# Substitutions in a nanobody against a PqqD family protein

The target is a PqqD family protein from an unclassified Microbacterium, possibly a single domain of it.

Target sequence: MTAGFRVTDRVGVIDEGEVLYAATLPRGPIVVLEGTAALVWREACSGPADTLVERITPLVDAGSIDIAGSVTTFMEDLVARGLLERT

Starting nanobody, numbered sequentially like the target: QVQLVESGGGLVQAGDSLTLSCAASGRTLLISTMGWFRQHPGKEREFVASINLSSKKTYYADSVKGRFTISRDDVKNMVYLQMNSLKPEDTAVYYCAATLYSITPPREEDYDYWGQGTQVTVSS

Folding the sequences together gives this model.
Amino acid sequence: MTAGFRVTDRVGVIDEGEVLYAATLPRGPIVVLEGTAALVWREACSGPADTLVERITPLVDAGSIDIAGSVTTFMEDLVARGLLERT
Amino acid sequence: QVQLVESGGGLVQAGDSLTLSCAASGRTLLISTMGWFRQHPGKEREFVASINLSSKKTYYADSVKGRFTISRDDVKNMVYLQMNSLKPEDTAVYYCAATLYSITPPREEDYDYWGQGTQVTVSS
């Protein structure tokens, strides 16, 4: 059984490759995701949650930064803002 | 958890320069924007400057444009505020702040992480 994330029903997304824009419609603020943030969003929405950190890790050069913790905090905030929801 | 630690505050004379530093540590991979706010005695905090860590775009409050410069050292994970031509009215506690999102310009309520503040006092 695979848990994941999906874009919340009232949220519009424009993915322009280098940059991803998301907003709660019709009048929520536009959130701009660039670089690693856009990468994490795309991976979260296109694959299982339990492999998300594993899939992100080879794609970033984080040095000693806690990748797993950073991704977890970011995903929690995206859900709290109502942009993504857990499936 | 992101921790922000300011340094570089102190007592200076009007006309002097001072550089504030902010060190970010912890879960910093996805921080989008860092900035500075200040709080004058008895007043609400006000925006000073911010920098988007990806685009390097900077924003300044009108009261500091031309005198203050915000910059980033990506290798050291540091943000600096160079304050030139300081005036007594620049006296305040200066706070470093960070947020996960590029909302331009971010309001105070958009910032998720805050430092403890560093005192800057400018005597006439």

All structures and outcomes here are computed predictions, and none has been confirmed by experiment.

## Step 1: S54M

Binder Ser54, in CDR2, only grazes target Glu34. Relative to the starting design, S54M weakens the predicted association, so serine stays. Methionine rests against Glu34, and binder Ile103 gains contact with target Val31. These added contacts do not explain the loss.

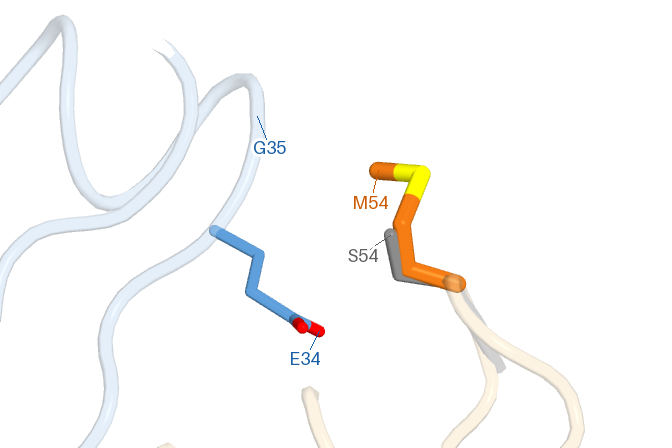
S54M near Glu34 and Gly35, with the old side chain gray, the new one orange and target residues blue. Throughout, dashed lines are the polar contacts of just the one model drawn; a bond that most other predictions lack is treated as absent in the text.

## Step 2: S54K

Lysine now replaces the same serine at the edge of target Glu34. With S54K, the starting design is expected to remain the better binder, and we keep it. The lysine cannot be placed reliably, so a nearby opposite charge evidently does not guarantee a salt bridge.

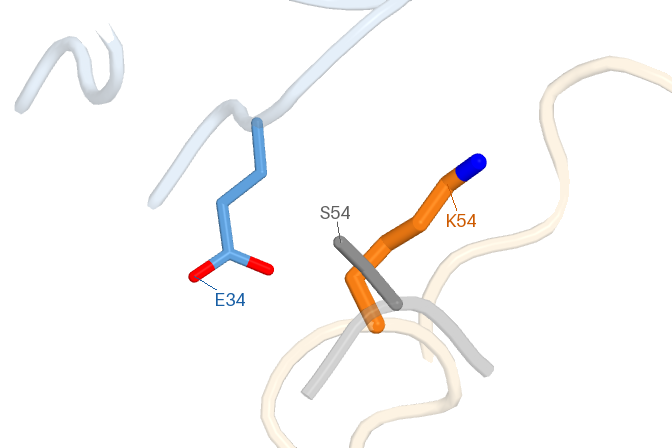
S54K beside target Glu34.

## Step 3: S32N

Binder Ser32, in CDR1, makes no consistent contact with the target. When you put S32N into the binder, predicted affinity rises, and this becomes the best design so far. Asparagine just reaches target Glu34. Its longer side chain may bring a hydrogen-bond donor within range of the carboxylate.

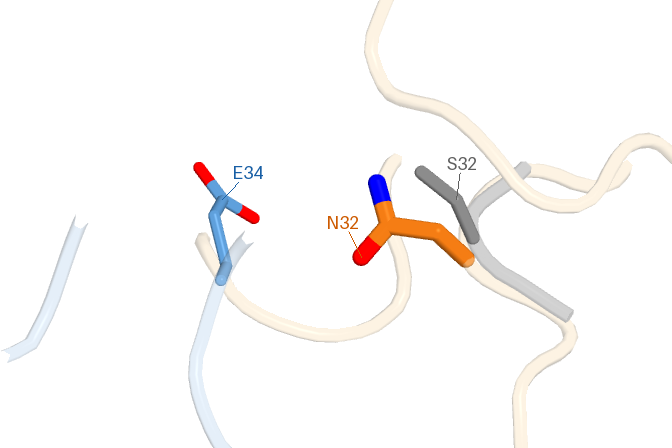
S32N beside target Glu34.

## Step 4: L30T

Binder Leu30, in CDR1, lies against the target's helical residues Thr36, Ala37, Ser70 and Phe74. Relative to the best design so far, L30T weakens the modelled association and is dropped. Threonine keeps only Phe74, and binder Gln1 loses a hydrogen bond to target Thr73. The shorter, more polar side chain probably underfills this pocket.

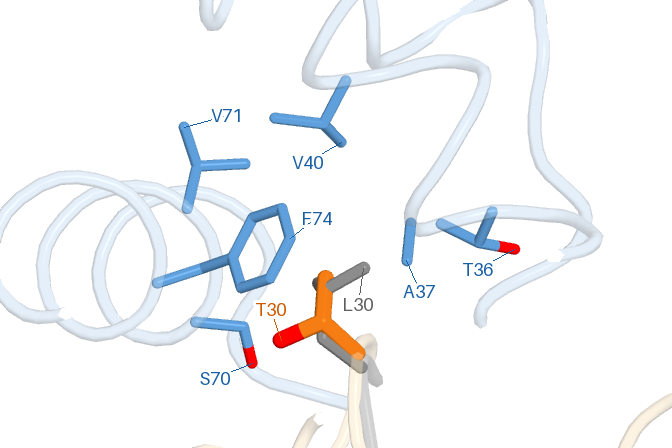
L30T among target Thr36, Ala37, Ser70 and Phe74.

## Step 5: L29I and S55T

Binder Leu29 contacts target Thr36, Ile67 and Ser70, with a backbone hydrogen bond to Ser70, while binder Ser55 brushes target Glu34. If L29I and S55T go ahead, the best design so far is predicted to be much the better binder, so neither is kept. Both new residues have uncertain positions. Each branches next to the backbone, which could strain its loop, but their effects cannot be separated.

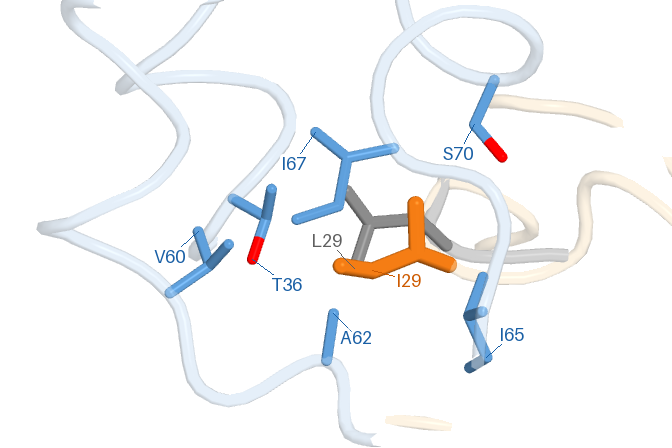
L29I near target Thr36, Ile67 and Ser70.

## Step 6: S102D and D112S

In CDR3, binder Ser102 sits against target Val32, and their backbones share a hydrogen bond. Binder Asp112 lies near the like charge of target Asp77. When you introduce S102D and D112S, predicted affinity falls sharply, and both are discarded.

Asp102 keeps the backbone bond but loses the packing, and Ser112 makes no lasting contact. Binder Gln1 loses its bond to target Thr73, though other residues gain contacts. A new carboxylate near target Glu34 may be costly, but either substitution could be responsible.

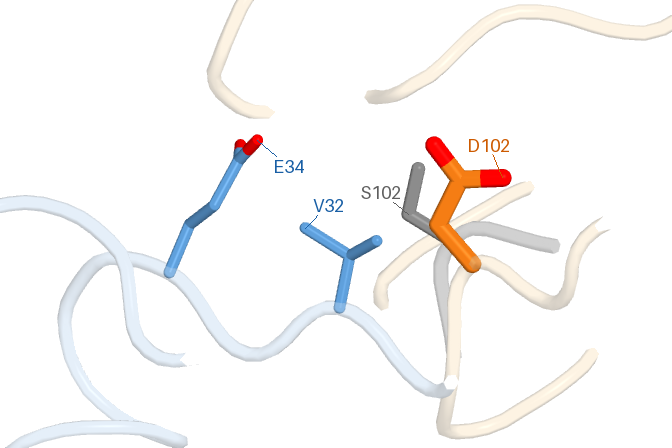
S102D beside target Val32 and Glu34.

## Step 7: Y101A

Binder Tyr101, in CDR3, spans target Val31, Leu33, Phe74, Asp77, Leu78 and Arg81, and hydrogen-bonds to Asp77. Against the best design so far, Y101A greatly weakens the computed association, so tyrosine stays. Alanine only skims Val31, Asp77 and Arg81. The ring likely anchors the binder between the target's strand and helix, and new contacts from binder Leu30 and Leu100 do not compensate.

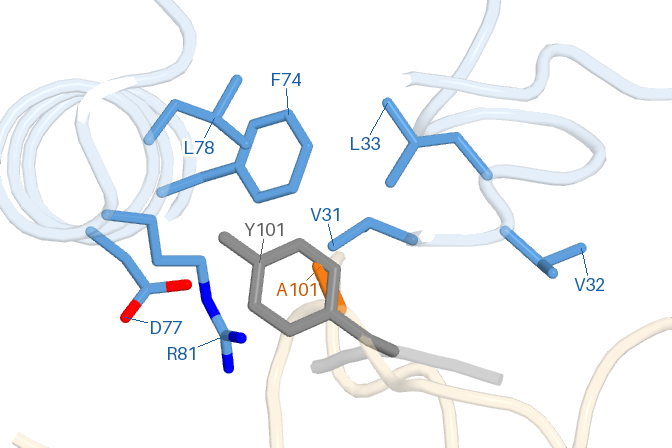
Y101A among target Val31, Leu33, Phe74, Asp77, Leu78 and Arg81.

## Step 8: L30G

Glycine removes the side chain that binder Leu30 sets against target Thr36, Ala37, Ser70 and Phe74. With L30G, the best design so far is expected to be the better binder by far, and it stands. Gly30 has no well-defined placement. It presumably empties the pocket and loosens the loop.

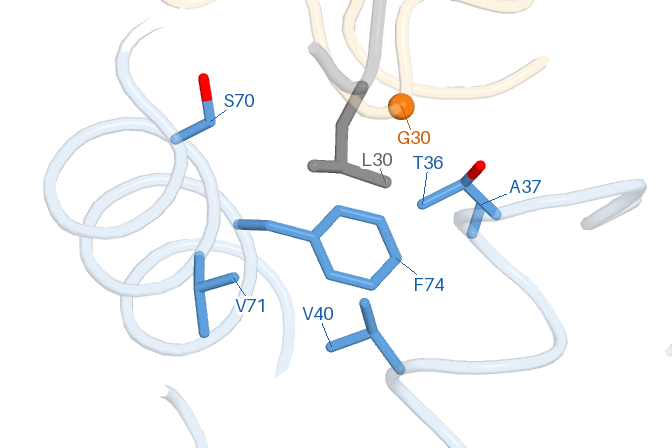
L30G among target Thr36, Ala37, Ser70 and Phe74.

## Step 9: L100Y

Binder Leu100, in CDR3, rests on Phe74 and Asp77 of the target helix. When you put in L100Y, predicted affinity rises, and we carry it forward. Tyrosine keeps the same partners, and binder Leu30 adds target Val71. A broad ring with a polar tip may better suit this partly aromatic, partly charged surface.

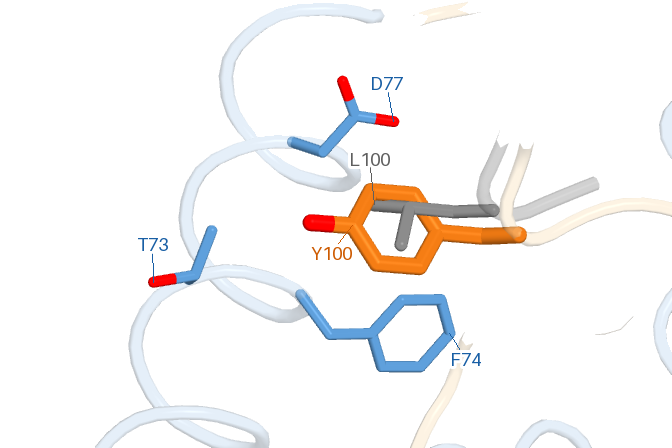
L100Y near target Thr73, Phe74 and Asp77.

## Step 10: Y101T

Threonine replaces binder Tyr101, which covers the target patch around Leu33, Phe74 and Leu78 and bonds to Asp77. Relative to the best design so far, Y101T severely weakens the predicted association and is set aside. Only a hydrogen bond to the backbone of target Val32 is left. A hydroxyl apparently cannot stand in for the ring's bulk and reach.

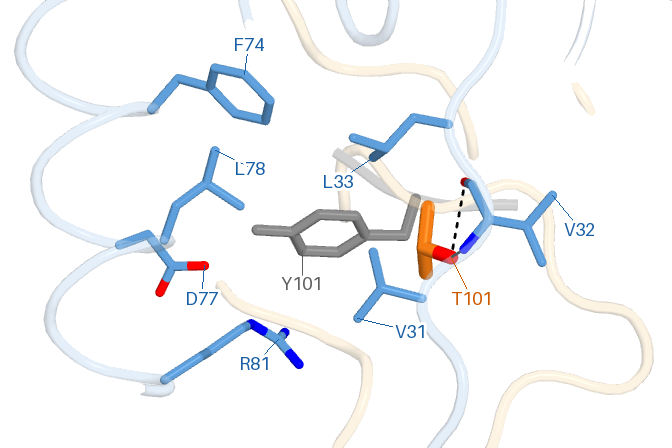
Y101T near target Val32, Leu33, Phe74, Asp77 and Leu78.

## Step 11: S54L

Binder Ser54 still makes only glancing contact with target Glu34. If S54L goes ahead, the best design so far is predicted to be outperformed, so leucine is adopted. It lies against Glu34, while binder Leu29 loses target Thr36 and binder Ser102 loses a hydrogen bond to Glu34.

Leucine may cover the glutamate's carbon chain more neatly than flexible methionine or lysine. However, methionine made the same contact, and both were tried before S32N and L100Y, so this explanation is tentative.

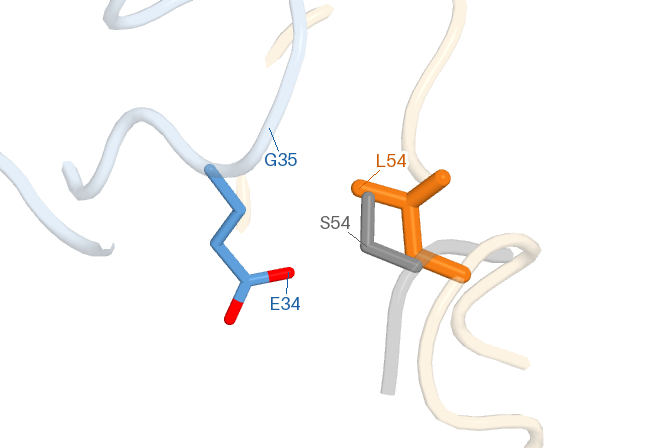
S54L near target Glu34 and Gly35.

## Step 12: L30M

Binder Leu30 now touches target Thr36, Ala37, Ser70, Val71 and Phe74. When you put in L30M, predicted affinity roughly holds, and leucine is retained. Methionine reaches all the same residues. Binder Leu29 regains Thr36, while binder Asn32 loses a hydrogen bond to target Glu34. The pocket seems to accept another nonpolar side chain of similar volume.

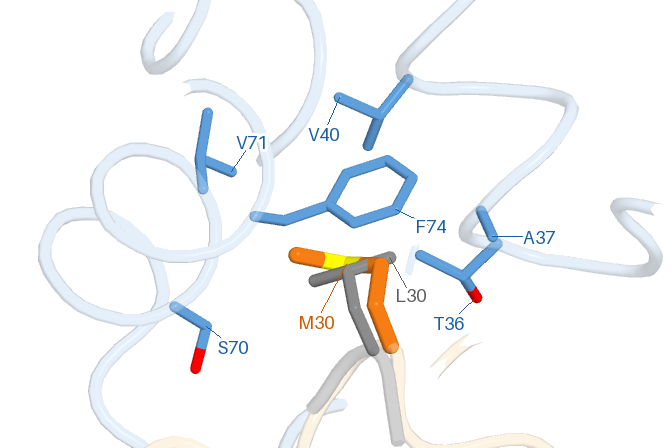
L30M among target Thr36, Ala37, Ser70, Val71 and Phe74.

## Step 13: L29F

Binder Leu29 contacts target Ala62, Ile67 and Ser70, and its backbone bonds to Ser70. Relative to the best design so far, L29F leaves the modelled association about the same and is not adopted. Phenylalanine meets target Thr36, Val60, Ile65 and Ser70 without the backbone bond, and binder Ser102 regains its bond to target Glu34. The gains and losses plausibly cancel.

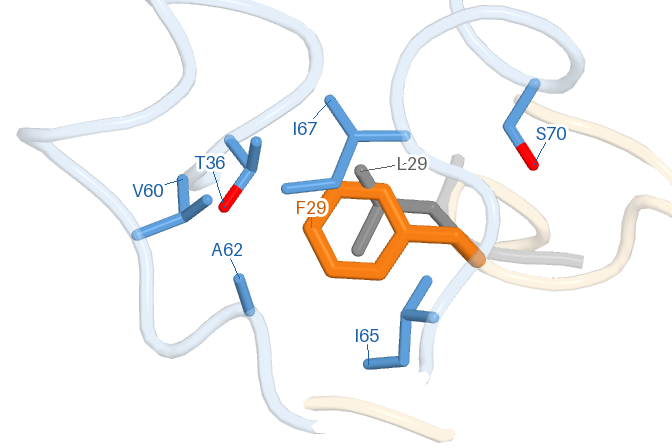
L29F near target Thr36, Val60, Ala62, Ile65, Ile67 and Ser70.

## Step 14: L30Y

Tyrosine takes the place of binder Leu30 between target Thr36, Ala37, Ser70, Val71 and Phe74. With L30Y, the best design so far is expected to remain a far better binder, so we keep leucine. The ring finds no dependable position. It is probably too large and rigid for the pocket.

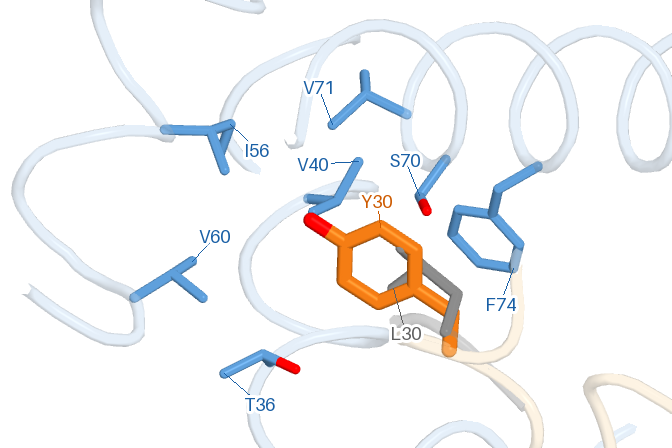
L30Y among target Thr36, Val40, Ser70, Val71 and Phe74.

## Step 15: S102Y

Binder Ser102 lies against target Val32, paired with it backbone to backbone. When you put in S102Y, predicted affinity falls steeply, and serine stays. Tyrosine preserves both interactions, and binder Leu29 regains target Thr36, so the contacts leave the loss unexplained. Crowding beside the target strand is one possibility.

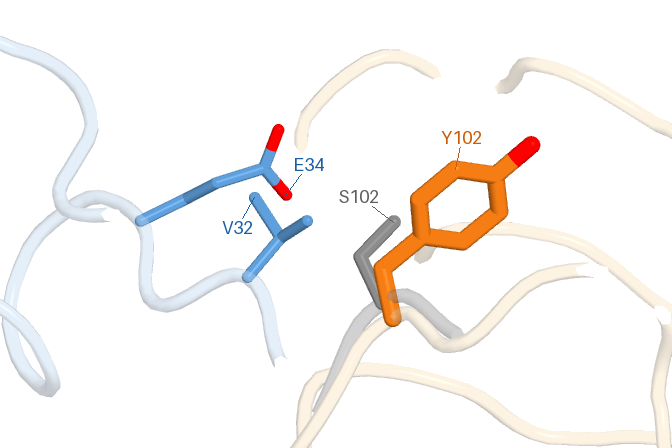
S102Y beside target Val32 and Glu34.

## Step 16: T28N and L54V

Binder Thr28, in CDR1, lightly touches target Ile65 and Ser70, while binder Leu54 rests on target Glu34. Against the best design so far, T28N with L54V greatly weakens the predicted association, and neither is kept.

Val54 still meets Glu34. Asn28 contacts Ser70 and hydrogen-bonds to target Thr73, as binder Tyr100 now also does. Binder Arg27 moves to Ile65, giving up target Gly69, Ser70 and Thr73. That rearrangement may be the cost, although the shorter valine could also contribute.

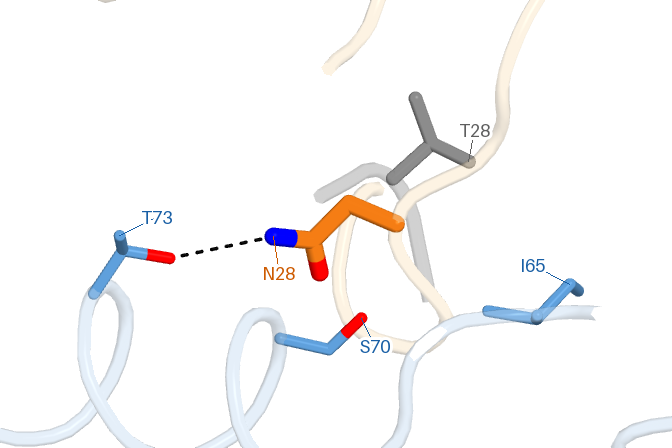
T28N near target Ile65, Ser70 and Thr73.

## Step 17: S102A and D112N

Binder Ser102 pairs with target Val32. Binder Asp112 forms a salt bridge with target Arg81 but also sits close to target Asp77. If S102A and D112N go ahead, the best design so far is predicted to be outperformed, and both are carried forward.

Ala102 keeps its packing and backbone bond with Val32 and also lies against target Glu34. Asn112 gives up the salt bridge and hydrogen-bonds to Asp77. A snug methyl group and relief of charge repulsion could both help, but neither substitution is tested alone.

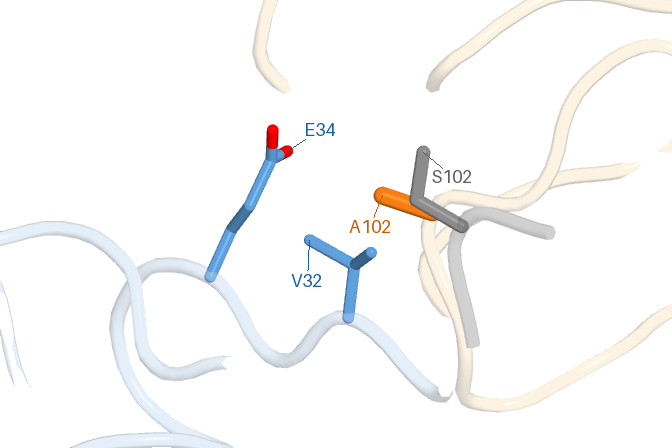
S102A beside target Val32 and Glu34.

## Step 18: N32F

Binder Asn32 now hydrogen-bonds to target Glu34. When you put in N32F, predicted affinity falls sharply, so asparagine stays. Phenylalanine only brushes target Ser70, and the binder shifts on the target. Binder Thr28 and Ile31 gain contacts, but Arg27 loses a salt bridge to target Asp66, and Leu29 leaves target Ile67 and Ser70. The ring cannot replace the hydrogen bond, and its bulk probably displaces CDR1.

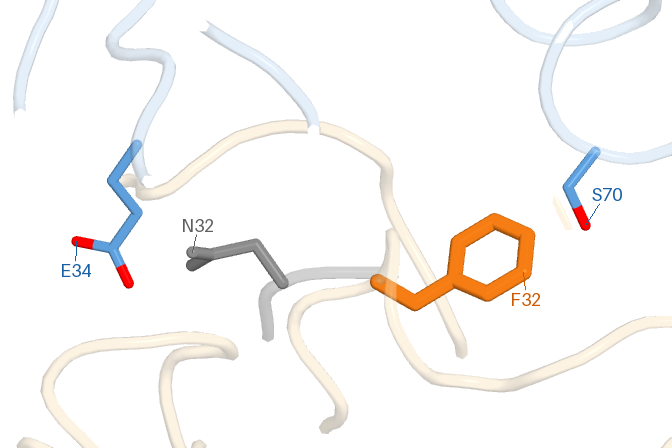
N32F near target Glu34 and Ser70.

## The final design

The best design overall comes from step 17 and carries S32N, S54L, L100Y, S102A and D112N. It is predicted to bind far better than the starting nanobody, and its interface is modelled with confidence.

Final sequence: QVQLVESGGGLVQAGDSLTLSCAASGRTLLINTMGWFRQHPGKEREFVASINLLSKKTYYADSVKGRFTISRDDVKNMVYLQMNSLKPEDTAVYYCAATYYAITPPREEDYNYWGQGTQVTVSS

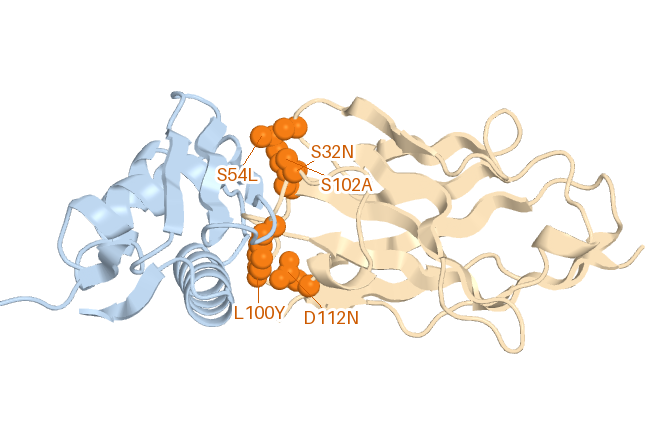
The final complex, with the target pale blue, the binder pale orange and side chains that differ from the start as orange spheres.

## What this target wants from a binder

The predictions favor an interface carried by binder positions 101 and 30, on either side of target Phe74. Position 101 needs the reach of tyrosine, which covers the nonpolar patch and bonds to target Asp77. Position 30 needs a medium-sized nonpolar side chain, leucine or methionine. Nearby, tyrosine beats leucine at binder position 100, and position 29 accepts leucine or phenylalanine. Binder Arg27 stays against the target's Asp66, Gly69, Ser70 and Thr73.

Around target Glu34, the predictions favor asparagine at binder position 32 and leucine at 54. They also favor, as a pair, a small alanine at 102 against the target strand and a neutral asparagine at 112 facing target Asp77.

The changes to avoid, by these predictions, are small residues at binder positions 30 and 101, aromatic rings at 30, 32 and 102, and methionine or lysine at 54. The pairs L29I with S55T, S102D with D112S, and T28N with L54V are also disfavored. Added contacts alone are a poor guide, since several designs gain them and are still predicted to bind less well.